# A nanobody against ferrous iron transport protein A

The binder covers a surface of ferrous iron transport protein A, from Rhodococcus sp. D2-41, where a helix lies beside a set of β-strands. Exposed hydrophobic side chains there are bordered by charged ones, and one strand offers its backbone for hydrogen bonding.

Target sequence: MNLPRRRGGTGLAAAQVGVLVRLGAVEVDGTERLRLAEFGLRPGAVVTVLSHTAGGGRLVGFGANRIVLDRRTAGRLTVEGVA

Starting design, a 126-residue nanobody (VHH): QVQLQESGGGLVQAGGSLRLSCAASGNPIRYLSVGWYRQAPGKERELVASISRSGSTNYADSVKGRFTISRDNAKNTVYLQMNSLKPEDTAVYYCAAVFGLGEDLSQIKEEDFPYWGQGTQVTVSS

Predicted structure:
């Protein structure tokens, strides 16, 4: 292991911009999980990272909805490929 | 979807005050980061003030000490209190918003705001 692998974070934080992904487990505190669910960000949701914000967050799109998540929160949303 | 509507603009003498309101509908403002932008004729639109979901504020140097941004989640409204107005504050003022979760959202750029109001004219006469 001569160089650390470049990691853009985990979960949604590591998702490629413009690629559809499906949310899996939402690994955040219960309060934040409730807030995410109110936006429709729950297991099974199909979302796309639209861009990286200047502060290192992610602009996330799903349908007509747009939400910015900071990098830590985006990293706690596990993802899988869309079949 | 979020719809934003500005109000409170108008004509005021230099040294006067105005309070702009940005009322949100469609979703609760408690999840929004909101920015006030302005555009004078012939100039690029510029950030005036912003307020995060948690209440952290940021101001353009040209308005520090004169303008105050605040939020009232119960009324689903963000305010821009503008004091000591100068003729150079003359512009169309726009509110813009994005849903944001997390603690480190202070660096939201103009292009990251998907929701914009229609604008309200502020004219400061000398």
């Amino acid at each position: 292991m001569n160089l650390p692998r470049r990691r853009g974070g985990t979960g949604l934080a590591a998702a490629q911009v413009g690629v559809l992904v499906r949310l899996g487990a939402v690994e955040v505190d219960g309060t934040e999980r409730l807030r995410l669910a109110e936006f429709g960000l729950r297991p099974g949701a199909v979302v796309t990272v639209l861009s990286h914000t200047a502060g290192g967050g992610r602009l996330v799109g799903f349908g007509a909805n747009r939400i910015v998540l900071d990098r830590r929160t985006a990293g706690r949303l596990t993802v899988e490929g869309v079949a | 979807q979020v719809q934003l509507q500005e109000s409170g603009g108008g004509l005021v003498q230099a040294g006067g005050s105005l309070r702009l309101s940005c009322a949100a509908s469609g979703n609760p403002i408690r999840y929004l980061s909101v920015g006030w932008y302005r555009q004078a004729p012939g100039k690029e639109r510029e950030l005036v003030a912003s307020i995060s979901r948690s209440g952290s504020t940021n101001y353009a140097d040209s308005v520090k000490g004169r303008f105050t941004i605040s939020r009232d989640n119960a009324k689903n409204t963000v305010y821009l209190q503008m004091n000591s107005l100068k003729p150079e504050d003359t512009a169309v003022y726009y509110c813009a918003a994005v849903f944001g979760l997390g603690e480190d959202l202070s660096q939201i750029k103009e292009e990251d705001f998907p929701y914009w109001g229609q604008g309200t004219q502020v004219t400061v006469s000398s």

Residues are numbered sequentially along each chain, without an antibody numbering scheme. Nothing here is measured: the structures and effects on binding are a prediction model's estimates, presumably reasonable ones.

At the start, the binder's CDR3 loop runs along the target strand containing Arg66, Ile67 and Val68, while CDR1 meets the target helix at Arg35 and Glu38. Each round makes one or more replacements in the working design, the best binder so far, and is compared with it.

## The CDR3 strand and its flanks

Round 1 combines Val98Ile, Phe99Lys and Glu103Arg. Val98 rests on target Val68, Phe99 lies against target Phe39 and Ile67 with a backbone hydrogen bond to Val68, and Glu103 bonds through its backbone to target Asp70. The variant outperforms the start in silico by a wide margin and becomes the working design. Ile98 spans target Arg66, Ile67 and Val68, Lys99 still meets Phe39, and both backbone bonds survive. The larger hydrophobic side chain at 98 may help, as may removing a negative charge near Asp70, but no replacement can be credited alone.

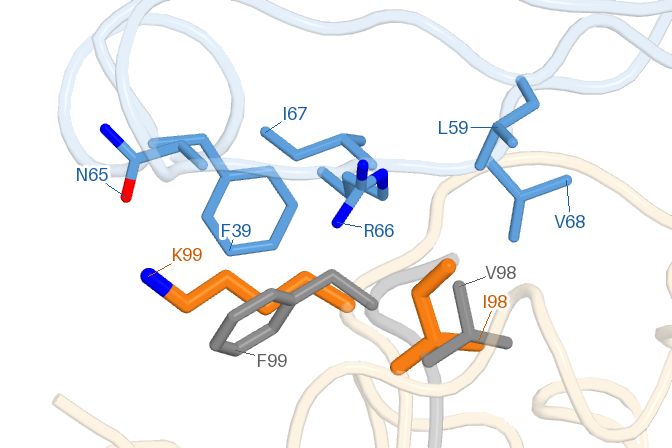
Phe99Lys and Val98Ile beside target Phe39, Arg66, Ile67 and Val68, with old side chains in gray, new ones in orange and target residues in blue. Here and below, any dashes link polar atoms that lie close in one sampled model; the text counts only contacts that most of the models share.

Round 2 pairs Tyr31Ser with Ile108His. Tyr31, in CDR1, leans on target Arg35, and Ile108, in CDR3, covers target Thr53 and Val68. The pair is predicted to be very harmful. Ser31 has no lasting contact, His108 only grazes target Ala54, and the binder's Leu101 loses its backbone bond to target Asp70. Both positions give up buried surface, and either could be responsible.

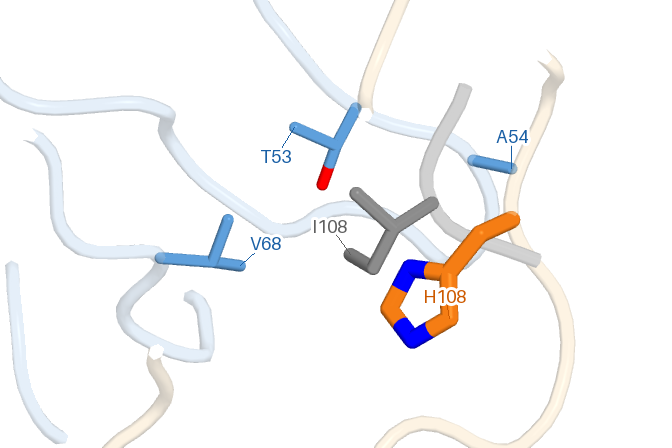
Ile108His with target Thr53, Ala54 and Val68.

Round 3 makes Ile98Trp, Gly102Thr and Asp112Thr. Ile98 sits on the target strand from Arg66 to Val68, Gly102 brushes target Asp70 and Thr73, and Asp112 touches target Leu59. This variant underperforms badly in silico. It cannot be placed reliably on the target, so its contacts are unknown. Tryptophan may be too bulky against the strand, or the loop may need glycine's flexibility.

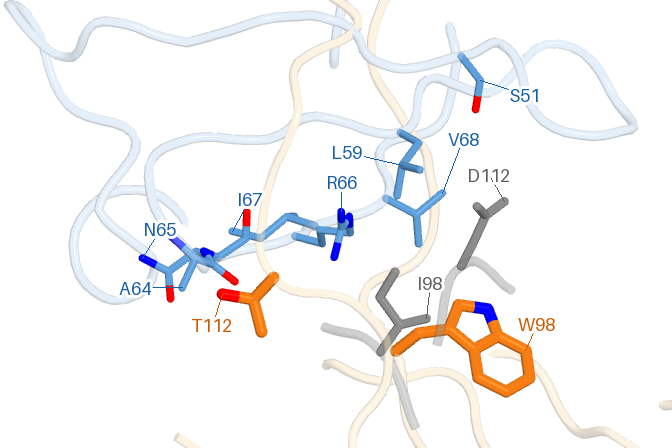
Ile98Trp and Asp112Thr laid onto the earlier design's pose, near target Leu59, Arg66, Ile67 and Val68.

## CDR3 between helix and strand

Round 4 introduces Gly100Arg and Leu101Pro. Gly100 lightly touches target Phe39, Ile67 and Val68. Leu101 contacts Glu32 and Leu36 on the target helix and makes backbone hydrogen bonds to Val68 and Asp70. The change is predicted to be severely harmful, and no dependable binding arrangement emerges. Proline lacks the amide hydrogen used in such pairing, and arginine may not fit where glycine sits.

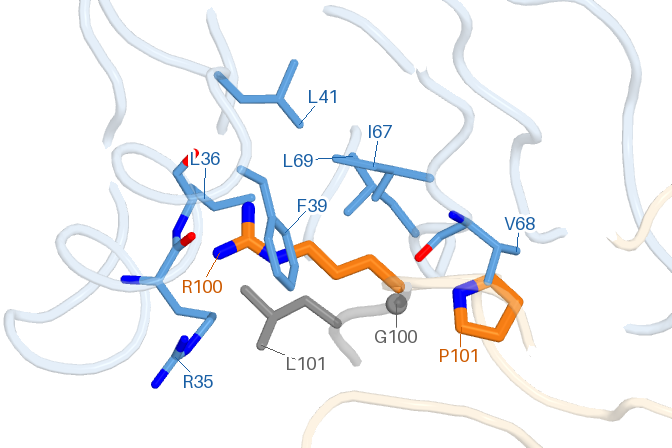
Leu101Pro and Gly100Arg superimposed on the earlier design's pose, among target Leu36, Phe39, Ile67 and Val68.

Round 5 tests Gly100Ala alone, at the same glycine that skims target Phe39, Ile67 and Val68. It is predicted to be helpful, and Ala100 enters the working design. Alanine makes only faint contact with Phe39 and Val68, so contacts do not explain the gain. A small side chain might steady the backbone without crowding it.

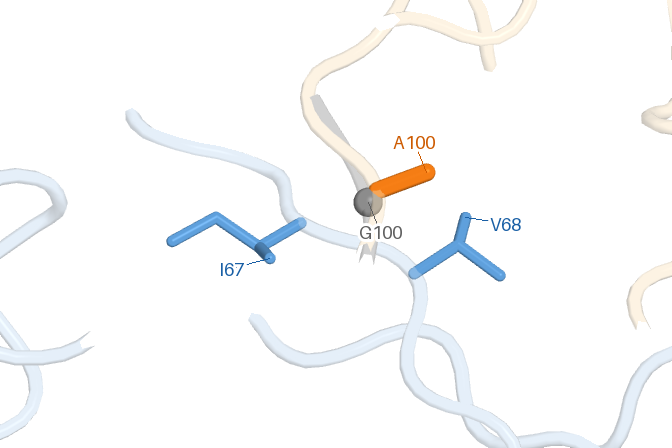
Gly100Ala next to target Ile67 and Val68.

## The helix face and the Val68 patch

Round 6 is Tyr31Asp, replacing the ring that lies against target Arg35. In silico it underperforms the working design by a large margin. Asp31 does form a salt bridge with Arg35, but the binder's Arg53 now sits near that same positive charge, and its Ile108 leaves target Val68. An exposed ion pair is probably a poor exchange for a broad aromatic surface against arginine.

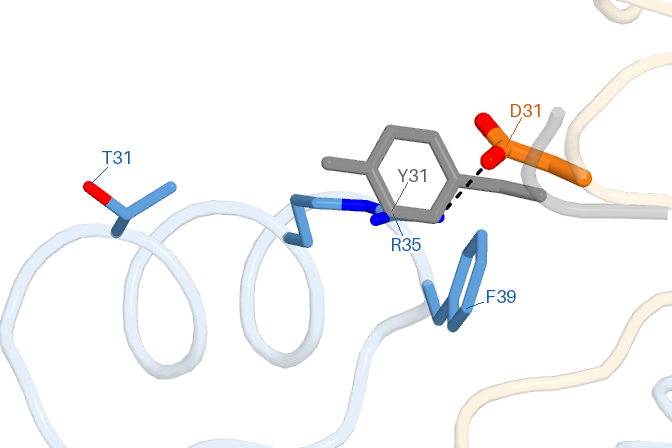
Tyr31Asp with target Thr31, Arg35 and Phe39.

Round 7 makes Ile108Leu, where isoleucine contacts target Val68. The replacement is predicted to be strongly harmful. Leu108 touches both Thr53 and Val68 on the target, while the binder's Leu101 loses target Glu32. These modest shifts hardly account for so large a drop. Isoleucine's branch close to the backbone may help shape the loop.

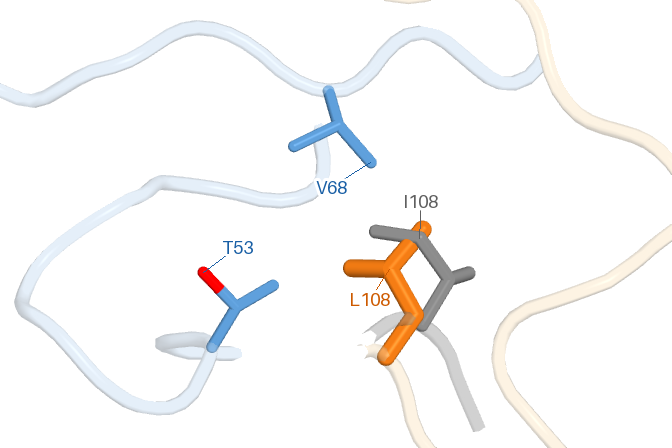
Ile108Leu beside target Thr53 and Val68.

Round 8 tries Ile98Glu at the residue resting on target Arg66 and Val68. The variant underperforms heavily in silico, with no trustworthy placement on the target. Although Arg66 offers an opposite charge, this site seems to need a nonpolar side chain. Covering a carboxylate with Val68 would cost it favorable contact with water.

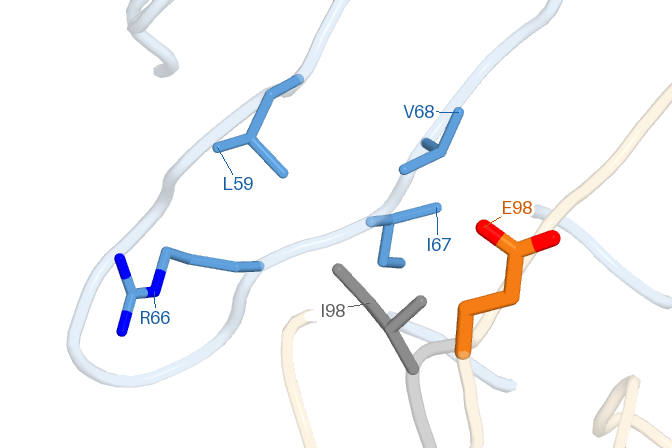
Ile98Glu with target Leu59, Arg66, Ile67 and Val68.

## Along the length of CDR3, with CDR1

Round 9 brings together Tyr31Met, Ala100Val and Arg103Lys. Tyr31 touches target Arg35, Ala100 grazes target Phe39 and Val68, and Arg103 has a backbone bond to target Asp70. The combination is predicted to be harmful. Met31 reaches Arg35 and Phe39, Val100 stays in light contact with Val68, and Lys103 keeps its bond and lies against Asp70. However, the binder's Leu101 loses its own backbone bond to Asp70, and its Leu105 leaves Val68. The loop may be seated less well, though the cause is not isolated.

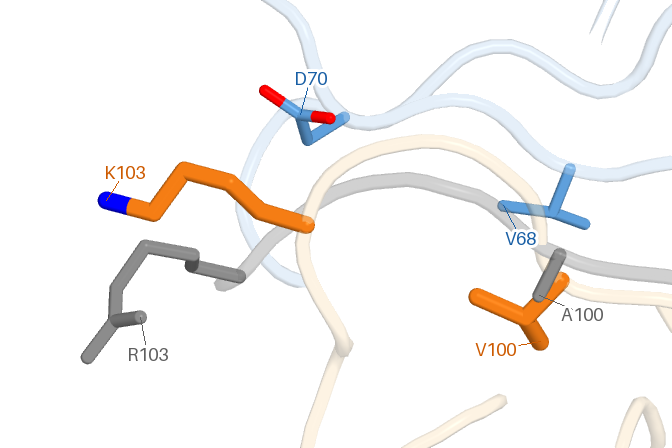
Arg103Lys and Ala100Val near target Val68 and Asp70.

Round 10 consists of Lys99Pro, Leu101Pro and Asp112Phe. Lys99 contacts target Phe39 and Ile67, Leu101 contacts target Glu32, Arg35 and Leu36, and both pair with the target backbone. Asp112 touches target Leu59. The result underperforms by a long way in silico, and its position on the target is uncertain. The prolines likely disrupt the strand pairing, and the effect of Phe112 cannot be separated from theirs.

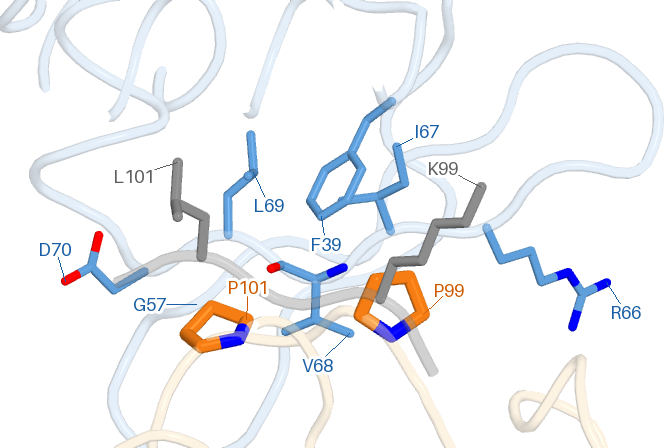
Leu101Pro and Lys99Pro laid onto the earlier design's pose, by target Phe39, Ile67, Val68 and Asp70.

Round 11 makes Glu111Ser and Asp112Val. Glu111 has no regular target partner, and Asp112 rests on target Leu59. Together they are predicted to be harmful. Ser111 also lacks a partner and Val112 still touches Leu59, so the contacts offer no explanation. Removing two negative charges in the neighborhood of target Arg66 is one possible cost.

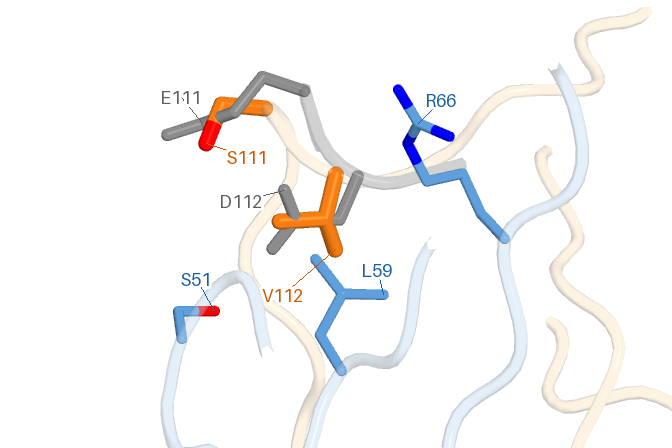
Asp112Val and Glu111Ser with target Ser51, Leu59 and Arg66.

Round 12 combines Tyr31Glu and Leu101Ser. Tyr31 lies on target Arg35, while Leu101 meets target Glu32, Arg35 and Leu36 and bonds to the backbone of Val68 and Asp70. A large harmful effect is predicted, and the complex has no reliable arrangement. Serine could still make backbone bonds, which points instead to lost nonpolar surface at either position or both.

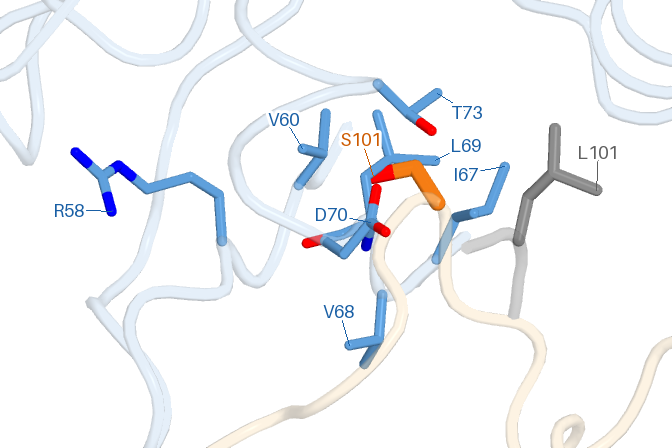
Leu101Ser overlaid on the earlier design's pose, near target Ile67, Val68, Leu69 and Asp70.

## The groove beside Leu36 and the CDR2 edge

Round 13 pairs Ser52Gly with Leu101Val. Ser52, in CDR2, has no steady target contact, and Leu101 lies against target Glu32, Arg35 and Leu36. The variant outperforms the working design in silico and takes its place. Val101 keeps the backbone bonds and nestles among target Glu32, Leu36, Phe39, Leu69 and Thr73. The binder's Arg53 gains a salt bridge to Glu32, its Asn27 reaches Phe39, and its Arg30 is no longer close to the like charge of Arg35. Compact valine may fit the groove better, while Gly52 may let CDR2 adjust, but neither is tested alone.

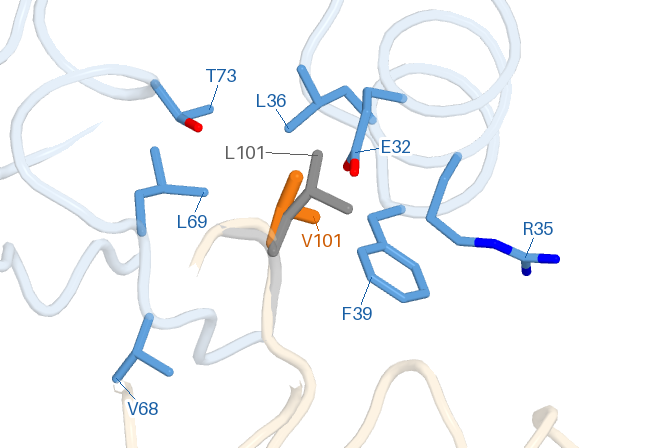
Leu101Val among target Glu32, Leu36, Phe39, Leu69 and Thr73.

Round 14 introduces Arg53Tyr, Ile98Val and Val101Asp. Arg53 forms the salt bridge with target Glu32, Ile98 covers target Arg66 and Val68, and Val101 occupies the groove. The set is predicted to be very harmful and yields no credible placement. Aspartate in a largely hydrophobic groove near acidic Glu32 is a likely problem, although the other replacements may contribute.

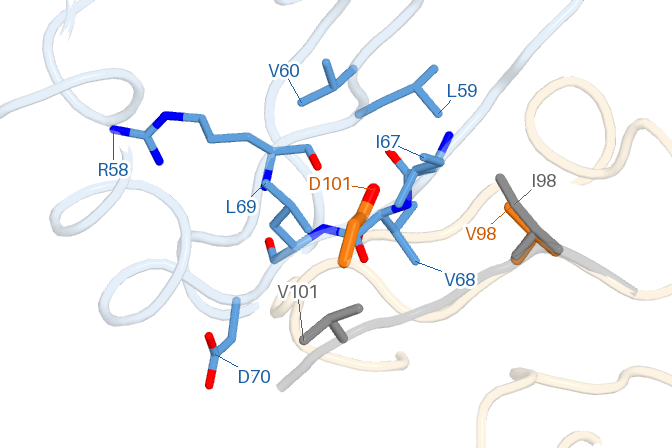
Val101Asp and Ile98Val laid onto the earlier design's pose, beside target Ile67, Val68, Leu69 and Asp70.

## Around Arg35 and Arg66

Round 15 makes Tyr31Asp and Pro114Glu. Tyr31 now contacts target Arg35 and Phe39, and Pro114 rests on target Arg66. This pair underperforms in silico. Asp31 again forms a salt bridge with Arg35, and Glu114 touches target Asn65 and hydrogen-bonds to the Arg66 backbone. Meanwhile, the binder's Pro28, Val101 and Ile108 lose target Arg35, Glu32 and Thr53, respectively. As in round 6, new polar bonds apparently fail to repay the lost packing.

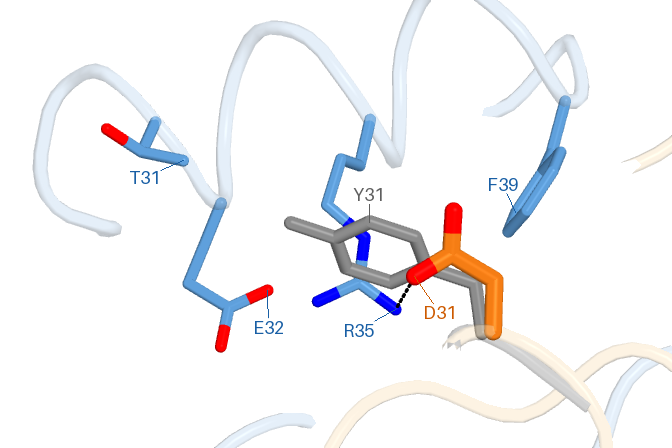
Tyr31Asp with target Thr31, Glu32, Arg35 and Phe39.

Round 16 tests Arg53Trp, at the CDR2 residue paired with target Glu32. It is predicted to be highly harmful. Trp53 lies against target Glu32 and Arg35 but cannot form the salt bridge, and the binder's Asn27 and Pro28 lose target Phe39 and Arg35. This single replacement suggests that the charge pair matters, that the bulky ring displaces CDR1, or both.

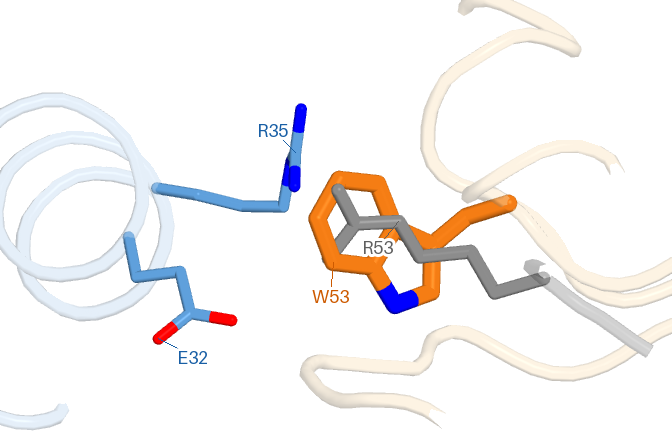
Arg53Trp against target Glu32 and Arg35.

Round 17 combines Ile98Arg and Arg103Gln. Ile98 sits on target Arg66 and Val68, and the Arg103 backbone bonds to target Asp70. The variant underperforms greatly in silico and cannot be positioned with confidence. Arg98 would put a charge on a nonpolar patch beside another arginine, while Gln103 removes a positive charge near Asp70. The first fits the result of round 8, but their shares are unknown.

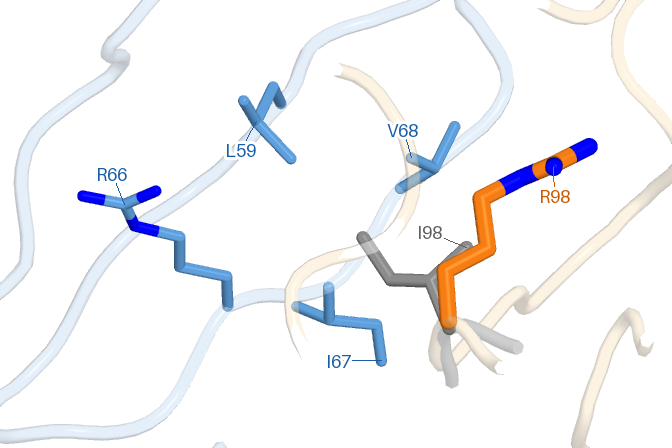
Ile98Arg with target Leu59, Arg66, Ile67 and Val68.

## What the target wants from a binder

The best design comes from round 13 and carries Ser52Gly, Val98Ile, Phe99Lys, Gly100Ala, Leu101Val and Glu103Arg. It far outperforms the start in silico, and its interface is predicted with confidence.

Final design: QVQLQESGGGLVQAGGSLRLSCAASGNPIRYLSVGWYRQAPGKERELVASIGRSGSTNYADSVKGRFTISRDNAKNTVYLQMNSLKPEDTAVYYCAAIKAVGRDLSQIKEEDFPYWGQGTQVTVSS

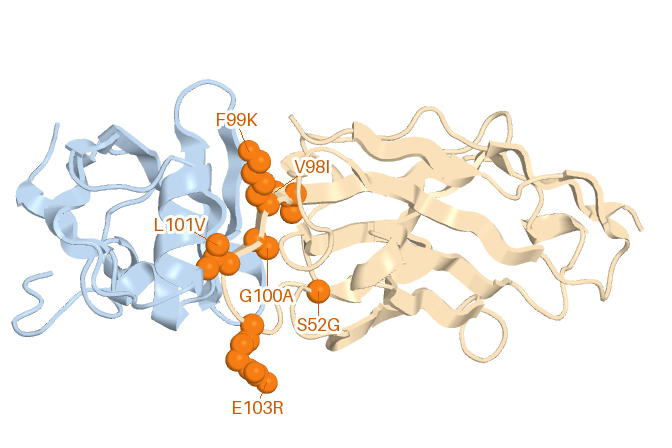
The whole final complex, with the target in pale blue, the binder in pale orange and side chains that differ from the start as orange spheres.

The predictions favor a CDR3 that pairs with the target's backbone, through binder positions 99 and 101 to Val68 and through 101 to Asp70. Around that pairing they favor compact side chains: isoleucine at 98 and 108 on target Val68, alanine at 100, and valine at 101 in the groove by target Leu36, Phe39 and Leu69. At the helix they favor the binder's Tyr31 against target Arg35 and Phe39, and its Arg53 opposite target Glu32. Binder Gly52, Lys99 and Arg103, and the retained acidic pair at 111 and 112, are supported only by combined replacements.

The predictions disfavor charge at binder position 98, aspartate at 31, tryptophan at 53 and even the conservative leucine at 108. On the evidence of combined replacements, they also argue against proline at 99 or 101, a polar side chain at 101, and much added bulk at 98 or 100. On this surface, a new polar bond is not expected to make up for the loss of a well-fitted nonpolar contact.